The target was a type I restriction modification DNA specificity domain-containing protein from Clostridiaceae.

Target sequence: MFGDQNTNSKNLEKVYLKDISELITKGASPNWQGIEYVDDDTQTLFVTSENVREGYIDLSKKKYLMDAFNEKQKRSILNNGDFLINIVGASIGRAAQFNLDIKANINQAVALVRIKKGLVNDKYMLEYLNSPKALQMYKSMQVSVARANLSLQNINDLEILLPPMELQNQFANFVKQVDKLKFILHLV

Starting antibody Fv, with heavy and light chains each numbered sequentially: VH: QVQLVQSGAEVKKPGASVKVSCKASGYDFDYSLISWVRQAPGQGLEWMGWILTYKGVASYNQKLQGRVTMTTDTSTSTAYMELRSLRSDDTAVYYCARLVSPFLEEVGYWGQGTLVTVSS VL: DIVMTQSPDSLAVSLGERATINCKSSQSLSQGNQAPLPVTWYQQKPGQPPKLLIYWTSYRASGVPDRFSGSGSGTDFTLTISSLQAEDVAVYYCQSNNVLDNTFGQGTKLEIK

The two are predicted to dock like this:
Amino acid sequence: MFGDQNTNSKNLEKVYLKDISELITKGASPNWQGIEYVDDDTQTLFVTSENVREGYIDLSKKKYLMDAFNEKQKRSILNNGDFLINIVGASIGRAAQFNLDIKANINQAVALVRIKKGLVNDKYMLEYLNSPKALQMYKSMQVSVARANLSLQNINDLEILLPPMELQNQFANFVKQVDKLKFILHLV
Amino acid sequence: QVQLVQSGAEVKKPGASVKVSCKASGYDFDYSLISWVRQAPGQGLEWMGWILTYKGVASYNQKLQGRVTMTTDTSTSTAYMELRSLRSDDTAVYYCARLVSPFLEEVGYWGQGTLVTVSS
Amino acid sequence: DIVMTQSPDSLAVSLGERATINCKSSQSLSQGNQAPLPVTWYQQKPGQPPKLLIYWTSYRASGVPDRFSGSGSGTDFTLTISSLQAEDVAVYYCQSNNVLDNTFGQGTKLEIK
């Protein structure tokens, strides 16, 4: 945050994620939909919480579903730029961005967040969603420790620090350079 | 409110090491960027380095010849700066500061300074 | 290594007049095409820690009066005090702020003429 005072009217307040999003939803179980897994990569890529990692989608183990799943679950068809957040189990809060040009859908353990265009720098938002601040919010929203989950209402009500785009870009560039430095330091 | 409280003044001999602490309160330490800056008597400011707990990364002034190490302890919200192989020209006031945050949180807070005197 | 060179080394300005302090970097401070350059300005009074005035070239820190402004591009950066007050007597420092190089300028002493 740019301090407590905004003398230049450049400091945006906190907003709810729902207020900057055109879509917040989750996927479904294919078994409940009567849809089979297939060994056909021309069909729908099925993204689950196992694929959603901090900052990236891990496709080392791919699963595909018959395209009929998309007919039953149209709202959760992925677009480029969609943010995915794990909402069930030990991986709650891991967030990644979907940036593939392929047919894809998600299961019930993954929330889809489609943000209105022009409001966020993608790298800023991705770092925010995986930040300790966000993780603390996810933790405070959970209903039960024994059956850890987040509801779509919890995701709707997530508070986002939304500074002006120029400053989001500054933070994104800074973080990219820190990531580069971290990579170099671990190169053997 | 945001506070950075540093450890007390130290007197050291050449060749020794010093470790200055900086305890943070009033904000989320786990995603802080803590800078260390020193100022020799009558001289300007010299950046020593920063540590970002968010990415587990530190960046150091190369002119300190690898003699500096910065660490943090998140359980106590404390940052540390250790300067080894002290020389008389390391006599300075050492500051910790929260100057820039990756998440645009409150900036511009400085510790009170720690005088380190290196004399034979 | 980046060298930050301030000018002048000292400056005397009449109360209520404009004060201008320049800072030149030995290399361009670009961190990307879409972001302001990473120059920070500090004020320091005797016996006190430095105070952050301006970050990212032109953004005022919390509690800094609007008579302070920063600007610049490429290698040339400026701190301006539009109407000098007695309380502005101090030493001023610029600093580069990137991941690898965070060098301070040598300082500019500002006095009332």

All structures and outcomes here were computed predictions, and none was tested by experiment.

The first step put histidine in place of light Pro36, which grazed the target's Gln170, and aspartate in place of light Tyr59, which lay against its Leu167. With these introduced, predicted affinity fell. No reliable pose emerged, so any explanation was tentative, but a charged carboxylate would make a poor partner for leucine.

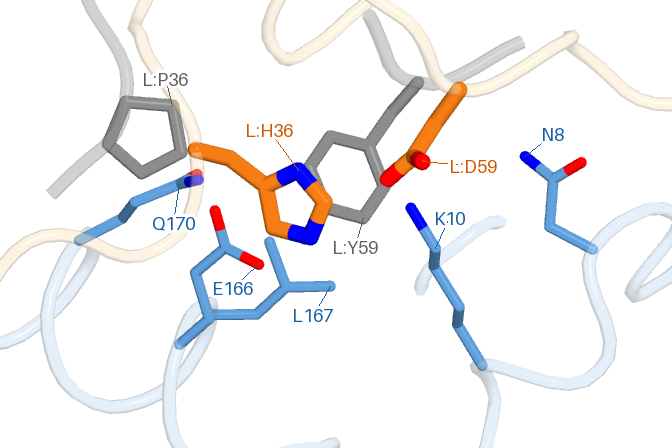
Light Asp59 and His36 overlaid on the earlier pose near target Glu166, Leu167 and Gln170, with old side chains gray, new ones orange and target residues blue. Here and below, any dashes link polar atoms that lie close in one sampled model; some don't hold up in repeat predictions, and the text doesn't count them.

Step two placed tryptophan at heavy Pro102, which touched target Phe171, and tyrosine at light Pro38, which had no steady contact. The pair was expected to improve binding, and the variant became the parent sequence. Heavy Trp102 spread across the target's Phe171, Phe174 and Val175, while light Tyr38 met Gln170. Covering that hydrophobic helix surface with a broad ring probably helped, although neither substitution was tested alone.

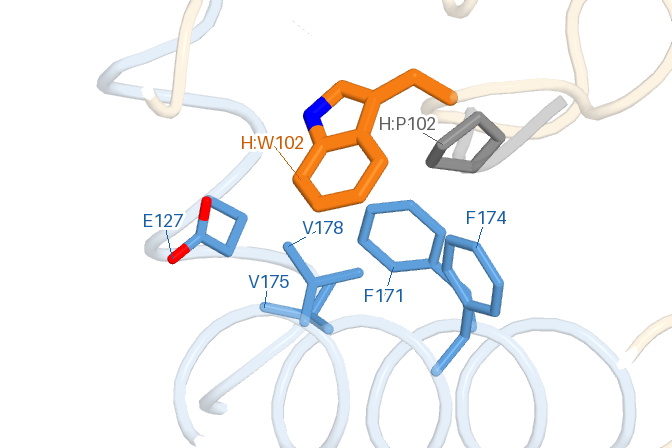
Tryptophan in place of heavy Pro102, beside target Phe171, Phe174 and Val175.

Step three put aspartate in place of heavy Tyr31, which rested on target Pro132, and changed three residues without steady contacts: heavy Asp30 to serine, heavy Thr53 to valine and light Gln31 to aspartate. The modelled binder held on more tightly than the parent sequence, and all four were kept. In a shifted pose, heavy Ser30 and Asp31 both touched Pro132, and Asp31 hydrogen-bonded to the target's Lys133 backbone. The smaller side chains may have let this loop settle better.

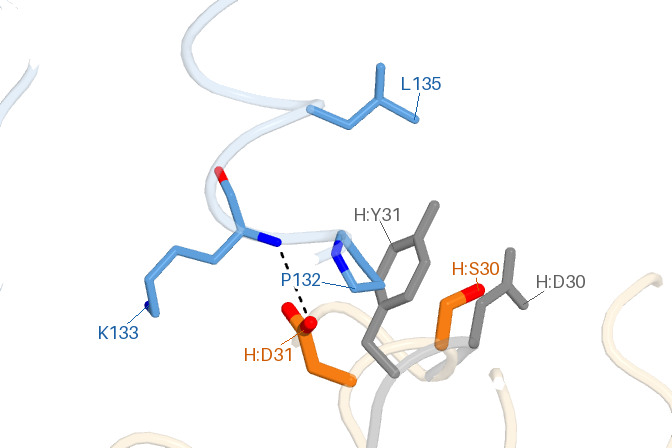
Heavy Ser30 and Asp31 near target Pro132 and Lys133.

Step four put tyrosine in place of heavy Val57, which nestled against target Val178, Leu181 and Lys182. Asparagine replaced light Tyr38, which skimmed Gln170, and leucines replaced light Trp56, on Leu167, and light Arg60, near Asn8 and Ser9. The prediction was for weaker binding, so the parent sequence stayed. Heavy Tyr57 and light Asn38 gained hydrogen bonds to Lys182 and Gln170, respectively, but Tyr57 lost Leu181 and light Leu56 only brushed Leu167. The lost hydrophobic packing may have outweighed the new bonds.

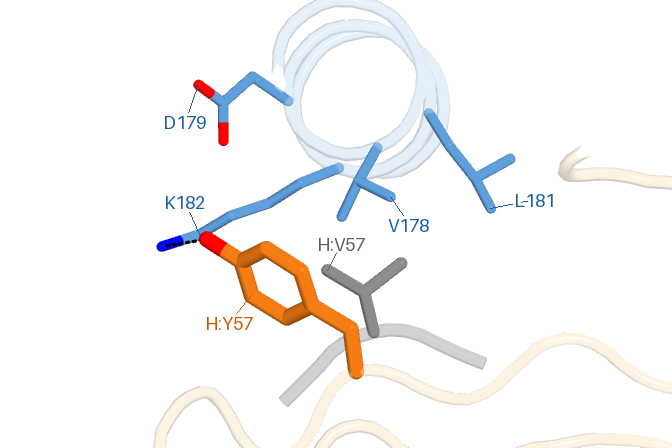
Tyrosine in place of heavy Val57, with target Val178, Leu181 and Lys182.

Step five brought leucine in place of heavy Asp28, at the edge of target Pro132, and serine in place of heavy Leu99, which had no steady contact. The variant was predicted to be better able to bind and became the parent sequence. The pose moved and heavy Asp31 lost its hydrogen bond, but heavy Leu28 now lay on the target's Pro132 and Gln136. A nonpolar side chain likely suited the proline ring better than a charge, though heavy Ser99 could have contributed indirectly.

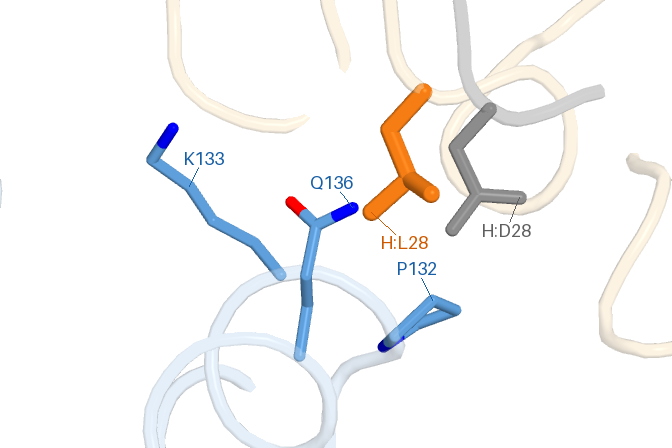
Leucine in place of heavy Asp28, near target Pro132 and Gln136.

Step six again put tyrosine in place of heavy Val57, on target Val178, Leu181 and Lys182. With it came leucine for heavy Ser30, on Pro132, arginine for light Tyr38, on Gln170, and tyrosine for light Ser62, which lacked a steady partner. Computed affinity dropped, and the set was discarded. Heavy Tyr57 reached the target's Leu185 and Leu187 but again gave up Leu181, while heavy Asp31 left Pro132 and heavy Leu104 left Leu167. The added bulk may have displaced the binder.

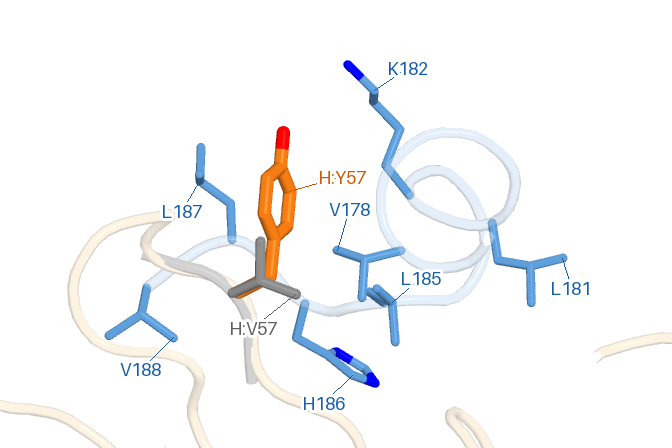
Heavy Tyr57 among target Val178, Leu181, Lys182, Leu185 and Leu187.

Step seven tried phenylalanine in place of light Val99, which touched target Phe174 and Gln177, and proline in place of light Ala35, which had no steady contact. These were expected to weaken binding and were dropped. Light Phe99 added Gln170, but the pose shifted, costing contacts with the target's Pro132, Tyr124 and Asn11. The ring was perhaps too large for this spot.

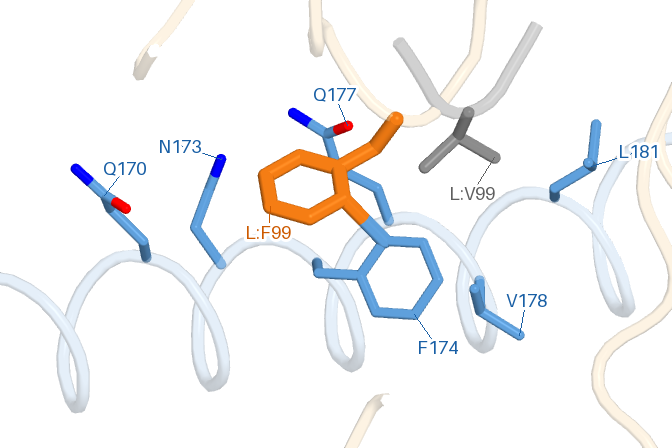
Phenylalanine in place of light Val99, near target Gln170, Phe174 and Gln177.

Step eight put leucine in place of that same light Val99 and valine in place of heavy Ala58, which grazed target Leu181. The modelled grip was looser than that of the parent sequence, which was retained. Neither residue found a new partner, and heavy Asp31 and light Tyr38 lost theirs. Together with step seven, this suggested that light position 99 suited a compact side chain.

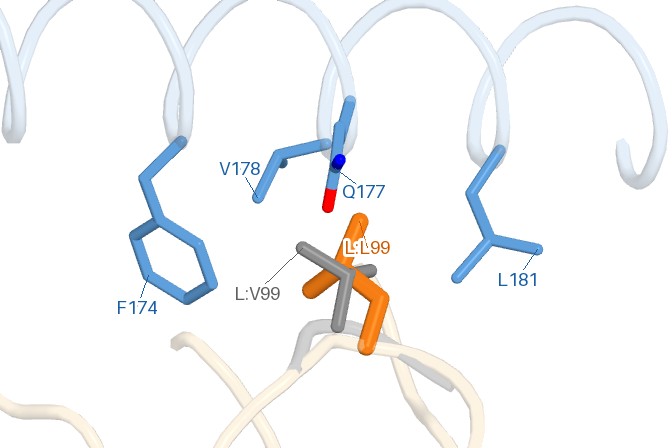
Leucine in place of light Val99, beside target Phe174 and Gln177.

Step nine introduced tryptophan in place of heavy Val57, on target Val178, Leu181 and Lys182, and leucine in place of light Arg60, which brushed Asn6, Asn8 and Asn11. Predicted binding was far worse, and both were rejected. Like tyrosine, heavy Trp57 lost Leu181. As the pose moved, heavy Lys55 lost its salt bridge to target Asp179, and hydrogen bonds from heavy Tyr54 to Glu127 and light Tyr55 to Asn11 vanished. A large ring plausibly pried the neighboring polar pairs apart, though light Leu60 might have shared the blame.

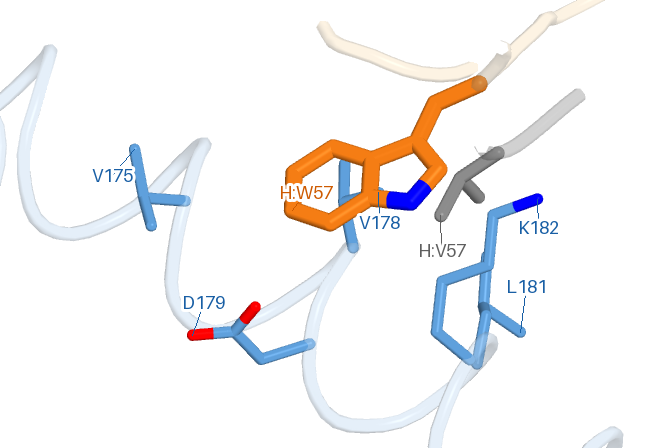
Tryptophan in place of heavy Val57, with target Val178, Asp179, Leu181 and Lys182.

Step ten put isoleucine in place of heavy Phe103, which lay against target Tyr124, Tyr128 and Ser131, and glycine in place of light Tyr38, on Gln170. The variant was predicted to be about as able to bind, so the parent sequence stood. Heavy Ile103 made only glancing contacts and light Gly38 had no steady ones, while light Arg60 gained a backbone hydrogen bond with target Asn11. Neither ring appeared essential.

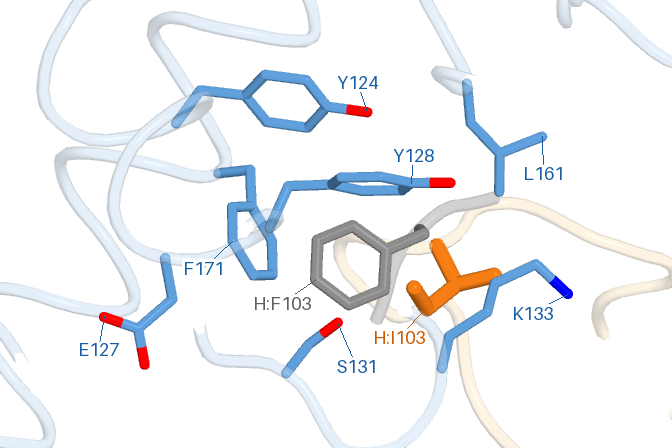
Isoleucine in place of heavy Phe103, with target Tyr124, Tyr128, Ser131 and Phe171.

Step eleven placed isoleucine at heavy Leu28, on target Pro132 and Gln136, and phenylalanine at heavy Leu33, on Phe174. Histidine replaced light Arg60, near Asn11, and glycine replaced light Tyr59, which touched Thr7 and Leu167 and hydrogen-bonded to Glu166. Predicted affinity declined, and none was kept. The heavy positions retained their partners, but light Gly59 lost all of its own, and light Trp56 also left Leu167. Uncovering that target leucine was one likely cost.

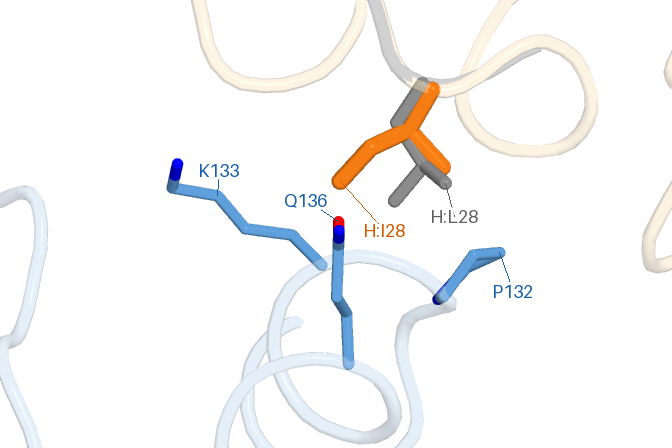
Isoleucine in place of heavy Leu28, near target Pro132, Lys133 and Gln136.

Step twelve made four heavy substitutions: glycine for Ser30, on target Pro132; leucine for Phe103, on Tyr124, Tyr128 and Ser131; glycine for Leu104, on Leu12, Pro163 and Leu167; and glutamine for Glu105, which skimmed Leu12. Binding was expected to stay much as it was, and the parent sequence remained. In a new pose, heavy Leu103 met the target's Phe171 and Val175, and heavy Gln105 met Phe174, perhaps offsetting the packing lost with the glycines.

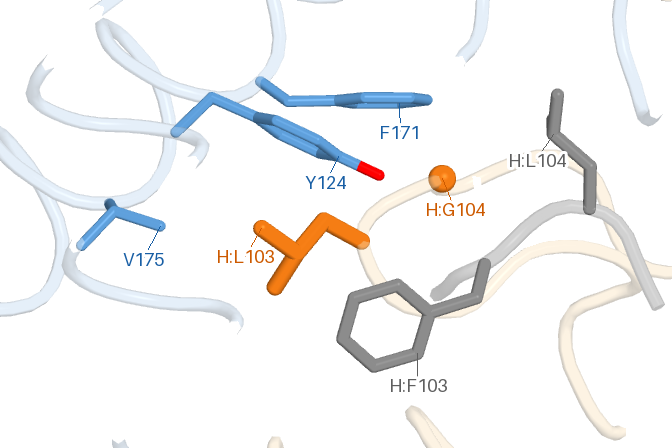
Heavy Leu103 and Gly104 near target Tyr124, Phe171 and Val175, with the old binder overlaid on the new pose.

Step thirteen put phenylalanine in place of heavy Tyr54, which hydrogen-bonded to target Glu127 and touched Pro132, and tryptophan in place of heavy Leu33, on Phe174. Alanine replaced light Leu100, on Leu181, and tyrosine replaced light Ser62, which had no steady contact. The modelled hold was looser, so the set was dropped. Lacking a hydroxyl, heavy Phe54 could not bond to Glu127, and light Ala100 fell short of Leu181, while heavy Trp33 found no extra partner. Either loss could have mattered.

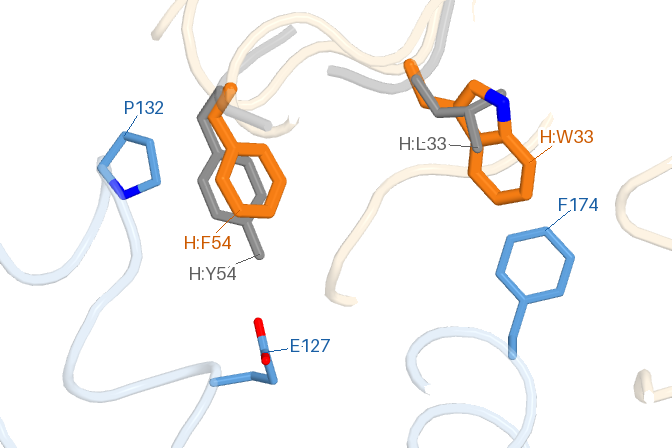
Heavy Phe54 and Trp33 with target Glu127, Pro132 and Phe174.

Step fourteen tried leucine in place of light Tyr38, on target Gln170, and proline in place of light Tyr59, on Thr7, Glu166 and Leu167. Predicted binding was about the same, leaving the parent sequence unchanged. Light Leu38 kept Gln170, and light Pro59 kept Leu167 without the Glu166 hydrogen bond. Set beside the aspartate and glycine variants, this suggested that nonpolar contact with Leu167 mattered more than that bond.

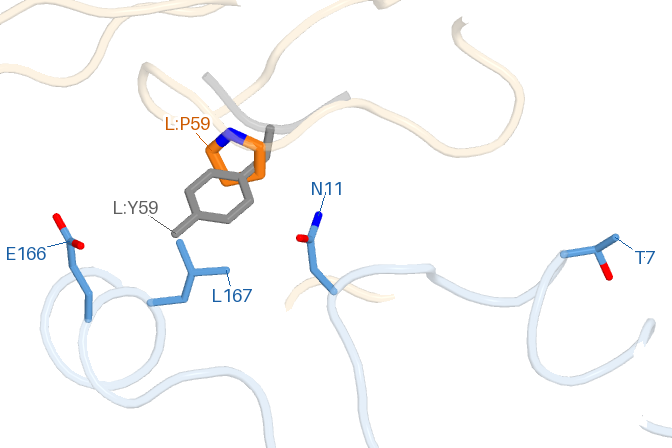
Proline in place of light Tyr59, near target Thr7, Glu166 and Leu167.

The best design came from step five and carried heavy Leu28, Ser30, Asp31, Val53, Ser99 and Trp102 with light Asp31 and Tyr38. It was predicted to bind far better than the start, with moderate confidence in the interface.

Final sequence: VH: QVQLVQSGAEVKKPGASVKVSCKASGYLFSDSLISWVRQAPGQGLEWMGWILVYKGVASYNQKLQGRVTMTTDTSTSTAYMELRSLRSDDTAVYYCARSVSWFLEEVGYWGQGTLVTVSS VL: DIVMTQSPDSLAVSLGERATINCKSSQSLSDGNQAPLYVTWYQQKPGQPPKLLIYWTSYRASGVPDRFSGSGSGTDFTLTISSLQAEDVAVYYCQSNNVLDNTFGQGTKLEIK

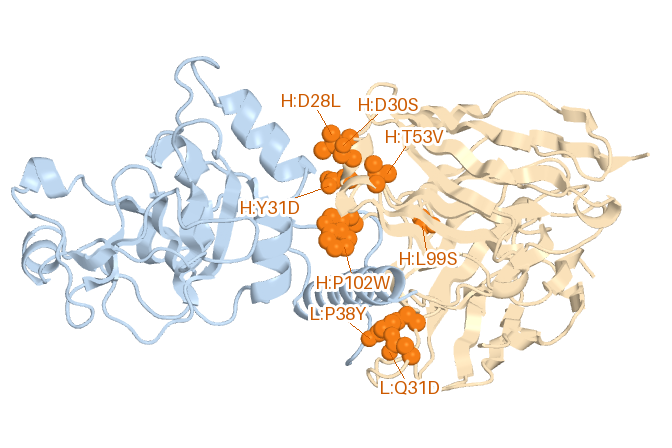
The final complex, with the target pale blue, the binder pale orange and side chains that differ from the start as orange spheres.

Overall, the predictions favored hydrophobic cover along the target helix from Leu167 to Leu181: a broad aromatic at heavy 102 over Phe171, Phe174 and Val175, nonpolar side chains at light 56 and 59 on Leu167, and leucine at light 100 on Leu181. Around target Pro132, they favored leucine at heavy 28 and small residues at heavy 30 and 31. Polar support came from heavy Tyr54 and Lys55, facing target Glu127 and Asp179.

Light 38 and heavy 103 seemed tolerant of change. Although substitutions were always tested in groups, the predictions argued against aromatic rings at heavy 33 and 57, anything larger than valine at light 99, aspartate or glycine at light 59, and replacing light Arg60.